Interviewer: How can an antibody grip a mostly helical surface where lysines and arginines lie among glutamates and small hydrophobic patches? That is the problem at this site on an antibiotic biosynthesis monooxygenase from Gammaproteobacteria.

The target is: MYAVIFKAVIADLDSSYYETASQLRSRAMELYGCSSIESYQEGDREISISYWRDEEQIVKWKRDQVHLKAQRKGCEKWYRSYQVEVVKLVKQYEQGVLD

The starting Fv is: VH: EVQLVQSGAEVKKPGESLKISCKGSGYTFTLADIGWVRQMPGKGLEWMGMITDFPDLKYYSEKFKVQVTISADKSISTAYLQWSSLKASDTAMYYCARDSVQLPGALVYWGQGTLVTVSS VL: DIVMTQTPLSLSVTPGQPASISCRSSQSSLEDDTNAFPHWYLQKPGQSPQLLIYENSKRASGVPDRFSGSGSGTDFTLKISRVEAEDVGVYYCMQLGHLPDTFGQGTKVEIK

Designer: Every structure and binding effect we discuss is computed, not measured. Numbering runs sequentially along each chain.

Interviewer: What does light-chain Leu30→Thr + Thr34→Val do?

Designer: The leucine has no lasting contact, and the original threonine rests on target Lys69. The pair is predicted to be tolerated, without gain, so the start stands. The valine meets target Gln65 instead, perhaps an even trade.

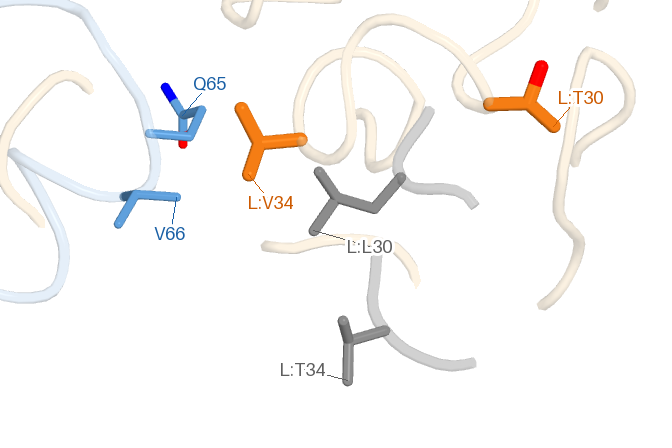
Light-chain Leu30→Thr + Thr34→Val by target Gln65 and Val66, with old side chains gray, new ones orange and target residues blue. Dashes in these pictures mark polar contacts in a single prediction; the text goes by what most predictions agree on, which may be fewer bonds.

Interviewer: And heavy-chain Gly105→Ala + light-chain Leu96→Tyr?

Designer: The glycine makes a backbone hydrogen bond to target Arg63, and the leucine touches target Leu68. This mutant ranks about level and is not kept. Alanine now packs against target Arg63 and tyrosine against Gln65, possibly offsetting the lost contacts.

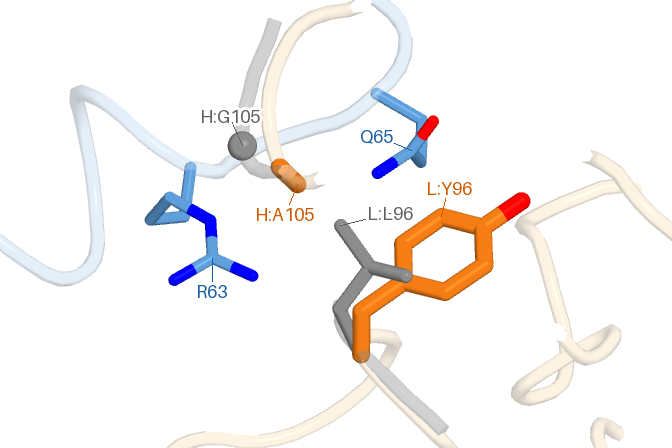
Heavy-chain Gly105→Ala + light-chain Leu96→Tyr by target Arg63 and Gln65.

Interviewer: Light-chain Ala36→Ser + Asp101→Asn?

Designer: The alanine touches target Gln65, and the aspartate forms a salt bridge with target Arg63. The mutant ranks far worse, and no reliable pose emerges. Neutralizing the arginine's partner is a plausible cause, though the serine may contribute.

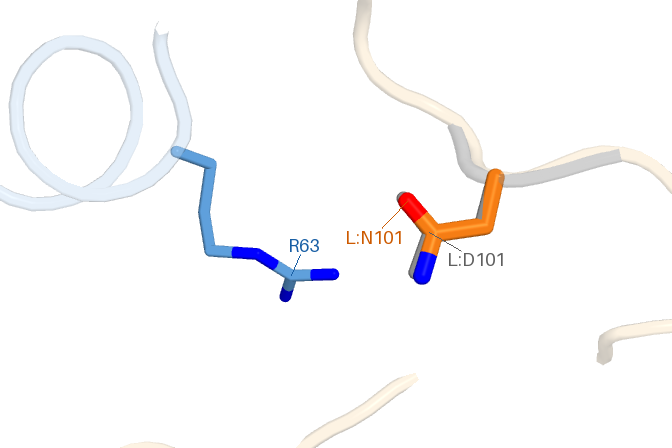
Light-chain Asp101→Asn overlaid on the earlier pose, by target Arg63.

Interviewer: What about heavy-chain Leu31→Phe + light-chain Leu99→Tyr?

Designer: Only the light-chain leucine has steady contacts, with target Val59, Lys60 and Arg63. The pair underperforms in silico and cannot be placed with confidence. Tyrosine may be too bulky there, but either substitution could be responsible.

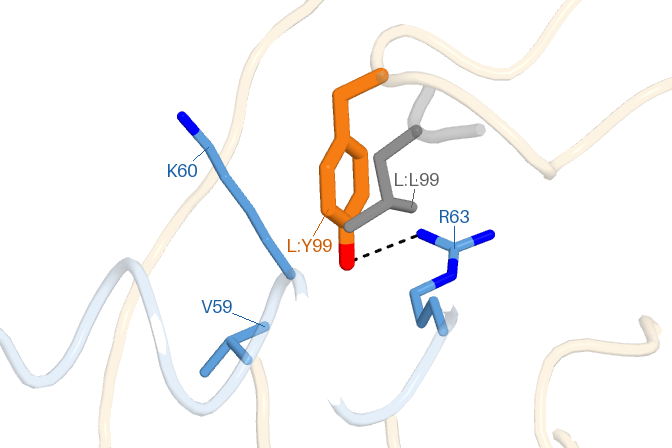
Light-chain Leu99→Tyr by target Val59, Lys60 and Arg63.

Interviewer: Heavy-chain Pro55→Phe + light-chain Pro100→Thr?

Designer: The first proline touches target Val86, while the second has no steady partner. This mutant ranks better and becomes the best design so far. Phenylalanine spans target Tyr2, Glu55, Ile58 and Val86, threonine grazes target Arg63, and heavy-chain Tyr59 gains a hydrogen bond to target Glu56. Covering a largely hydrophobic patch probably helps.

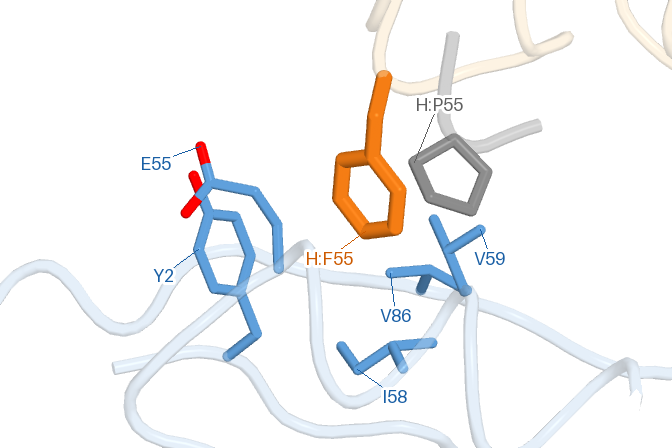
Heavy-chain Pro55→Phe by target Tyr2, Glu55, Ile58 and Val86.

Interviewer: On that background, heavy-chain Leu57→Asn?

Designer: The leucine lies against target Glu55, and replacing it is predicted to be damaging. Asparagine keeps that contact, but heavy-chain Tyr59 loses its hydrogen bond and heavy-chain Pro104 leaves target Lys62. Leucine's nonpolar bulk may help position its neighbors.

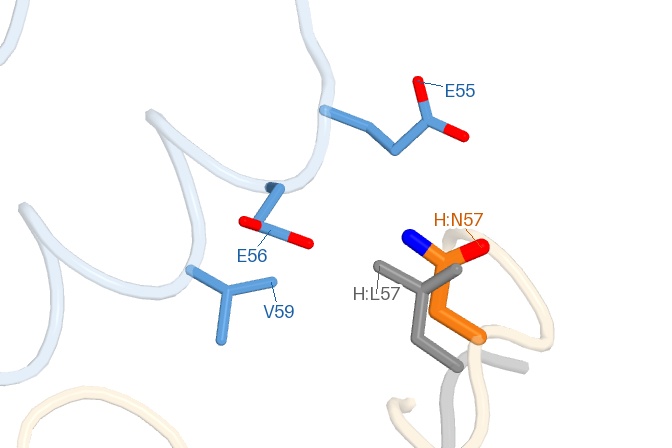
Heavy-chain Leu57→Asn by target Glu55, Glu56 and Val59.

Interviewer: And heavy-chain Phe55→Ile?

Designer: The ring covers the patch around target Ile58. The mutant ranks worse. Isoleucine reaches only target Glu55, and the heavy-chain Tyr59 hydrogen bond disappears again. Hydrophobicity alone seems insufficient without the ring's reach.

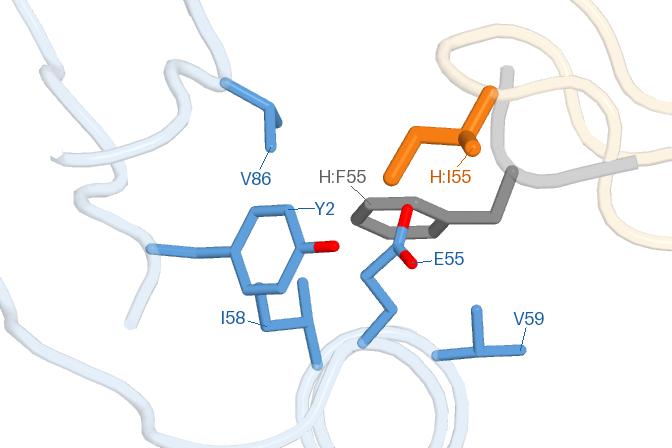
Heavy-chain Phe55→Ile by target Tyr2, Glu55, Ile58 and Val86.

Interviewer: How does light-chain His98→Pro fare?

Designer: The histidine touches target Lys60 and makes a backbone hydrogen bond to target Arg63. Proline is predicted to be advantageous and is carried forward. It keeps that bond and may stiffen the loop. Meanwhile, heavy-chain Phe54 gains target Glu55 and Val59, as heavy-chain Phe55 loses much of its patch.

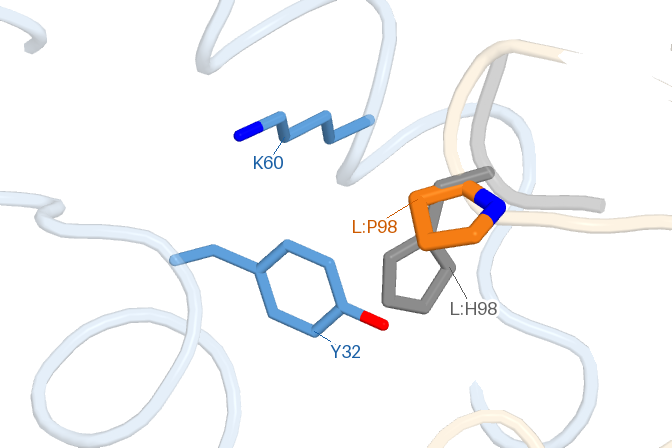
Light-chain His98→Pro by target Tyr32 and Lys60.

Interviewer: Light-chain Tyr54→Asp?

Designer: This framework tyrosine only brushes target Arg72. The substitution is predicted to be tolerated, but is not adopted. Aspartate forms a salt bridge with that arginine, a gain perhaps cancelled as heavy-chain Gln102 loses its backbone hydrogen bond to the same residue.

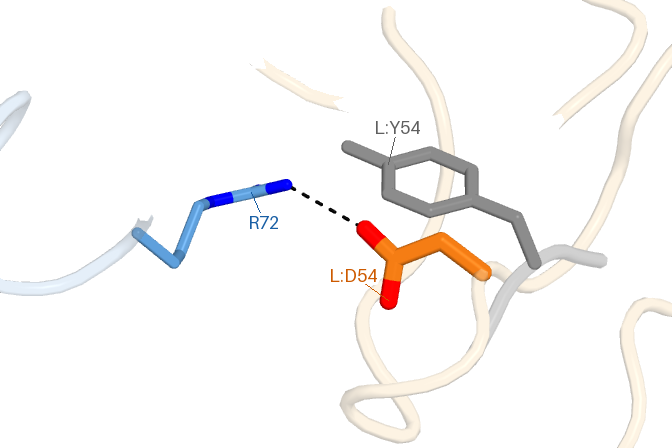
Light-chain Tyr54→Asp by target Arg72.

Interviewer: What about heavy-chain Asp33→Gly + light-chain Leu99→Gln?

Designer: The aspartate pairs with target Lys62, and the leucine lies across target Glu56, Val59 and Lys60. The mutant ranks far worse, with no trustworthy pose. Removing a charge partner and a nonpolar surface could each be costly.

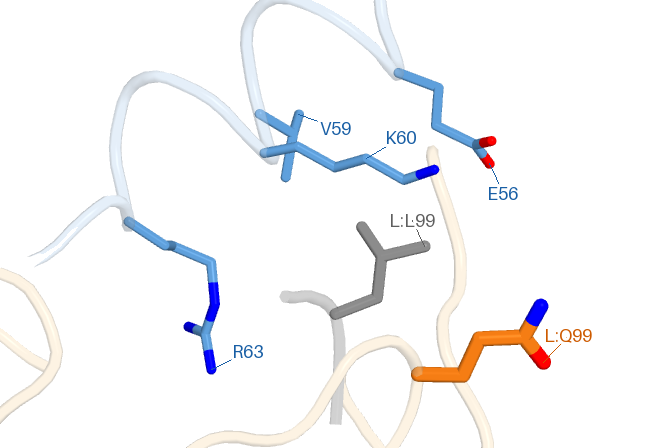
Light-chain Leu99→Gln overlaid on the earlier pose, by target Glu56, Val59 and Lys60.

Interviewer: Light-chain Glu31→Asp + Leu96→Arg?

Designer: The glutamate has no stable contact, and the leucine skims target Arg63 and Gln65. The pair outperforms the best design so far in silico and replaces it. The pose shifts: aspartate meets target Val66, arginine lies against target Arg63, and heavy-chain Phe55 regains its patch. The added packing may outweigh repulsion between the arginines, though neither substitution can take sole credit.

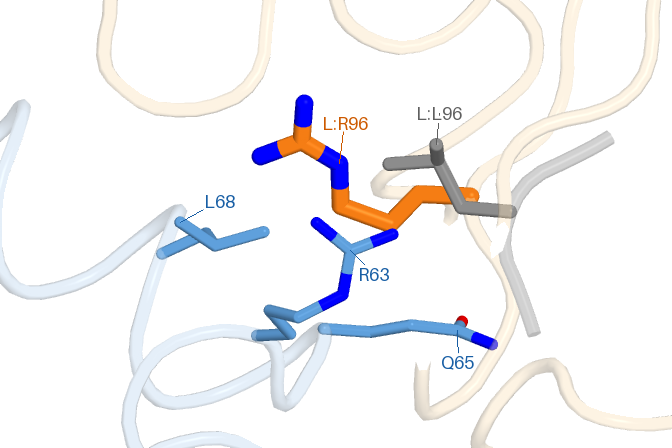
Light-chain Leu96→Arg by target Arg63, Gln65 and Leu68.

Interviewer: And heavy-chain Met50→Glu + light-chain Asp33→Leu?

Designer: The methionine rests on target Arg63, while the aspartate lacks a regular partner. This is predicted to be very damaging. Glutamate forms a salt bridge with that arginine, but the pose moves and heavy-chain Tyr59 loses its hydrogen bond. Another charge may be a poor replacement for methionine's packing.

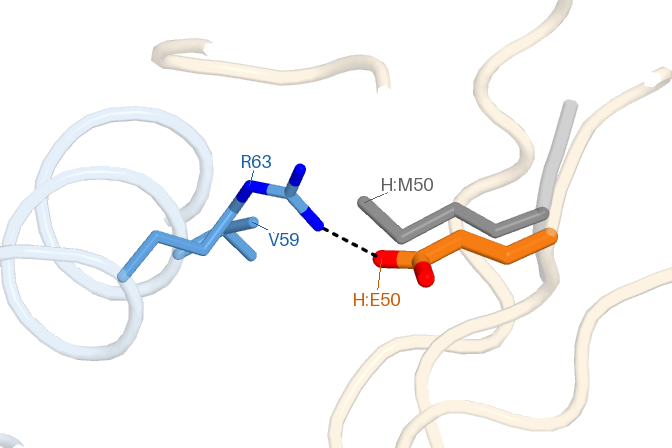
Heavy-chain Met50→Glu by target Val59 and Arg63.

Interviewer: Heavy-chain Asp33→Glu + light-chain Asn35→Tyr?

Designer: The aspartate bridges to target Lys62, and the asparagine grazes target Lys69. The mutant underperforms badly in silico. The longer acid switches to target Arg63, and tyrosine just reaches target Gln65. Where the charge lands appears to matter, although tyrosine could share the blame.

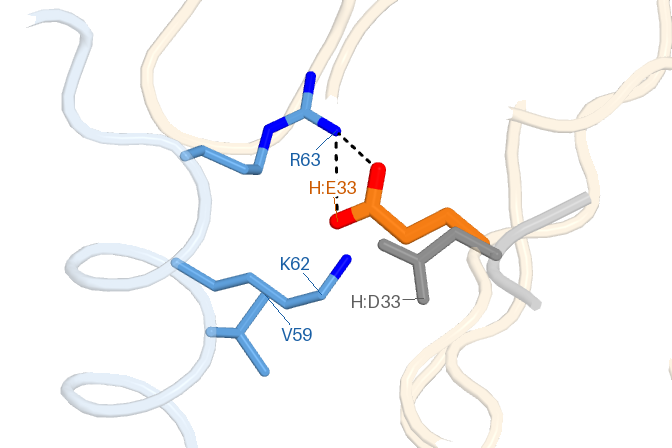
Heavy-chain Asp33→Glu by target Val59, Lys62 and Arg63.

Interviewer: What happens with heavy-chain Gln102→Ile + light-chain Ala36→Ser?

Designer: The glutamine lightly touches target Arg72 and Cys75, and the alanine sits against target Gln65. The pair ranks far worse. Isoleucine keeps the faint contacts, while serine loses alanine's. Both mutants carrying this serine fare badly, which casts suspicion on it without isolating it.

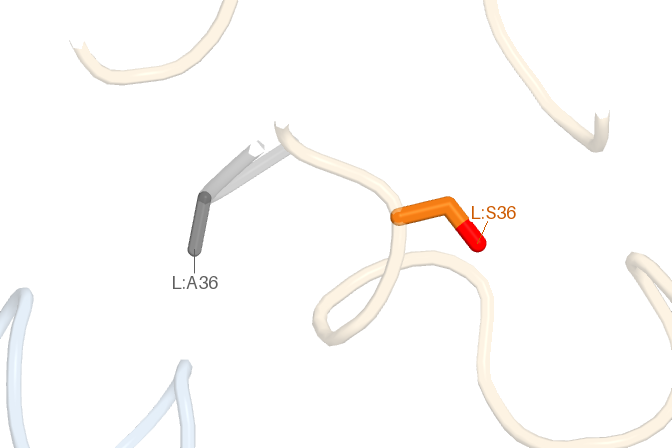
Light-chain Ala36→Ser, with the old binder overlaid on the new pose.

Interviewer: Light-chain Leu30→Gly + Pro98→Arg?

Designer: The leucine by now contacts target Gln65, and the proline has its backbone bond to target Arg63. The change is predicted to be severely damaging. Arginine keeps that bond, but light-chain Gly97 loses its own, and the new glycine makes no steady contact. Both loops may become too flexible.

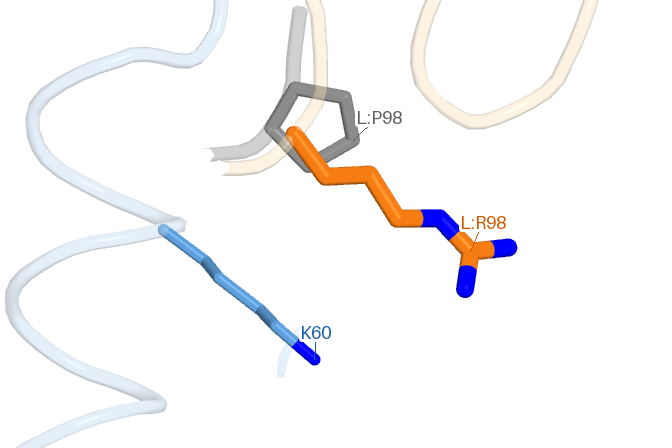
Light-chain Pro98→Arg by target Lys60.

Interviewer: And light-chain Tyr54→Leu + Pro98→Leu?

Designer: The tyrosine now leans on target Arg72, and the proline bonds to target Arg63. The mutant ranks worse. Both contacts survive, light-chain Leu98 adds target Tyr32 and Lys60, and light-chain Lys58 gains a salt bridge to target Glu76. The contacts do not explain this result.

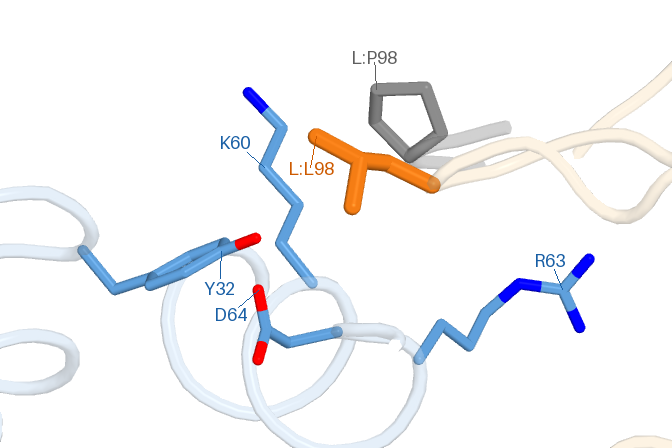
Light-chain Pro98→Leu by target Tyr32, Lys60, Arg63 and Asp64.

Interviewer: Which design comes out best overall?

Designer: The one carrying heavy-chain Pro55→Phe with light-chain Glu31→Asp + Leu96→Arg + His98→Pro + Pro100→Thr. It ranks far better than the start, and its interface is confidently predicted.

Its sequence is: VH: EVQLVQSGAEVKKPGESLKISCKGSGYTFTLADIGWVRQMPGKGLEWMGMITDFFDLKYYSEKFKVQVTISADKSISTAYLQWSSLKASDTAMYYCARDSVQLPGALVYWGQGTLVTVSS VL: DIVMTQTPLSLSVTPGQPASISCRSSQSSLDDDTNAFPHWYLQKPGQSPQLLIYENSKRASGVPDRFSGSGSGTDFTLKISRVEAEDVGVYYCMQRGPLTDTFGQGTKVEIK

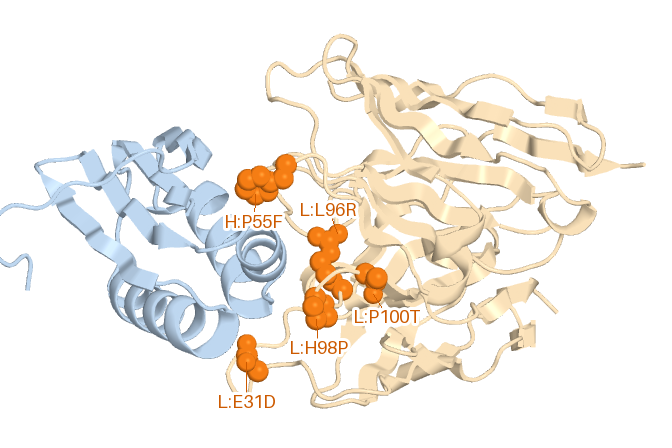
The final complex, with the target pale blue, the binder pale orange and side chains that differ from the start as orange spheres.

Interviewer: So what does this target want from a binder?

Designer: The predictions favor precisely placed acids: heavy-chain Asp33 for target Lys62 and light-chain Asp101 for target Arg63. Light-chain Glu55 pairs with target Arg72 too, though no mutant probes it. Target Arg63 is the hub, also met by heavy-chain Met50, light-chain Arg96 and backbone hydrogen bonds from light-chain Gly97, Pro98 and Thr100.

They also favor an aromatic ring at heavy-chain 55, reaching target Tyr2, Ile58 and Val86, with leucine at heavy-chain 57 and proline at light-chain 98. Paired substitutions suggest, less firmly, keeping light-chain Ala36 and Leu99.

They argue against removing the acids that serve target Lys62 and Arg63, lengthening heavy-chain Asp33, or making those nonpolar packing residues polar. Extra salt bridges deserve caution, since none of the mutants that gain one ranks better.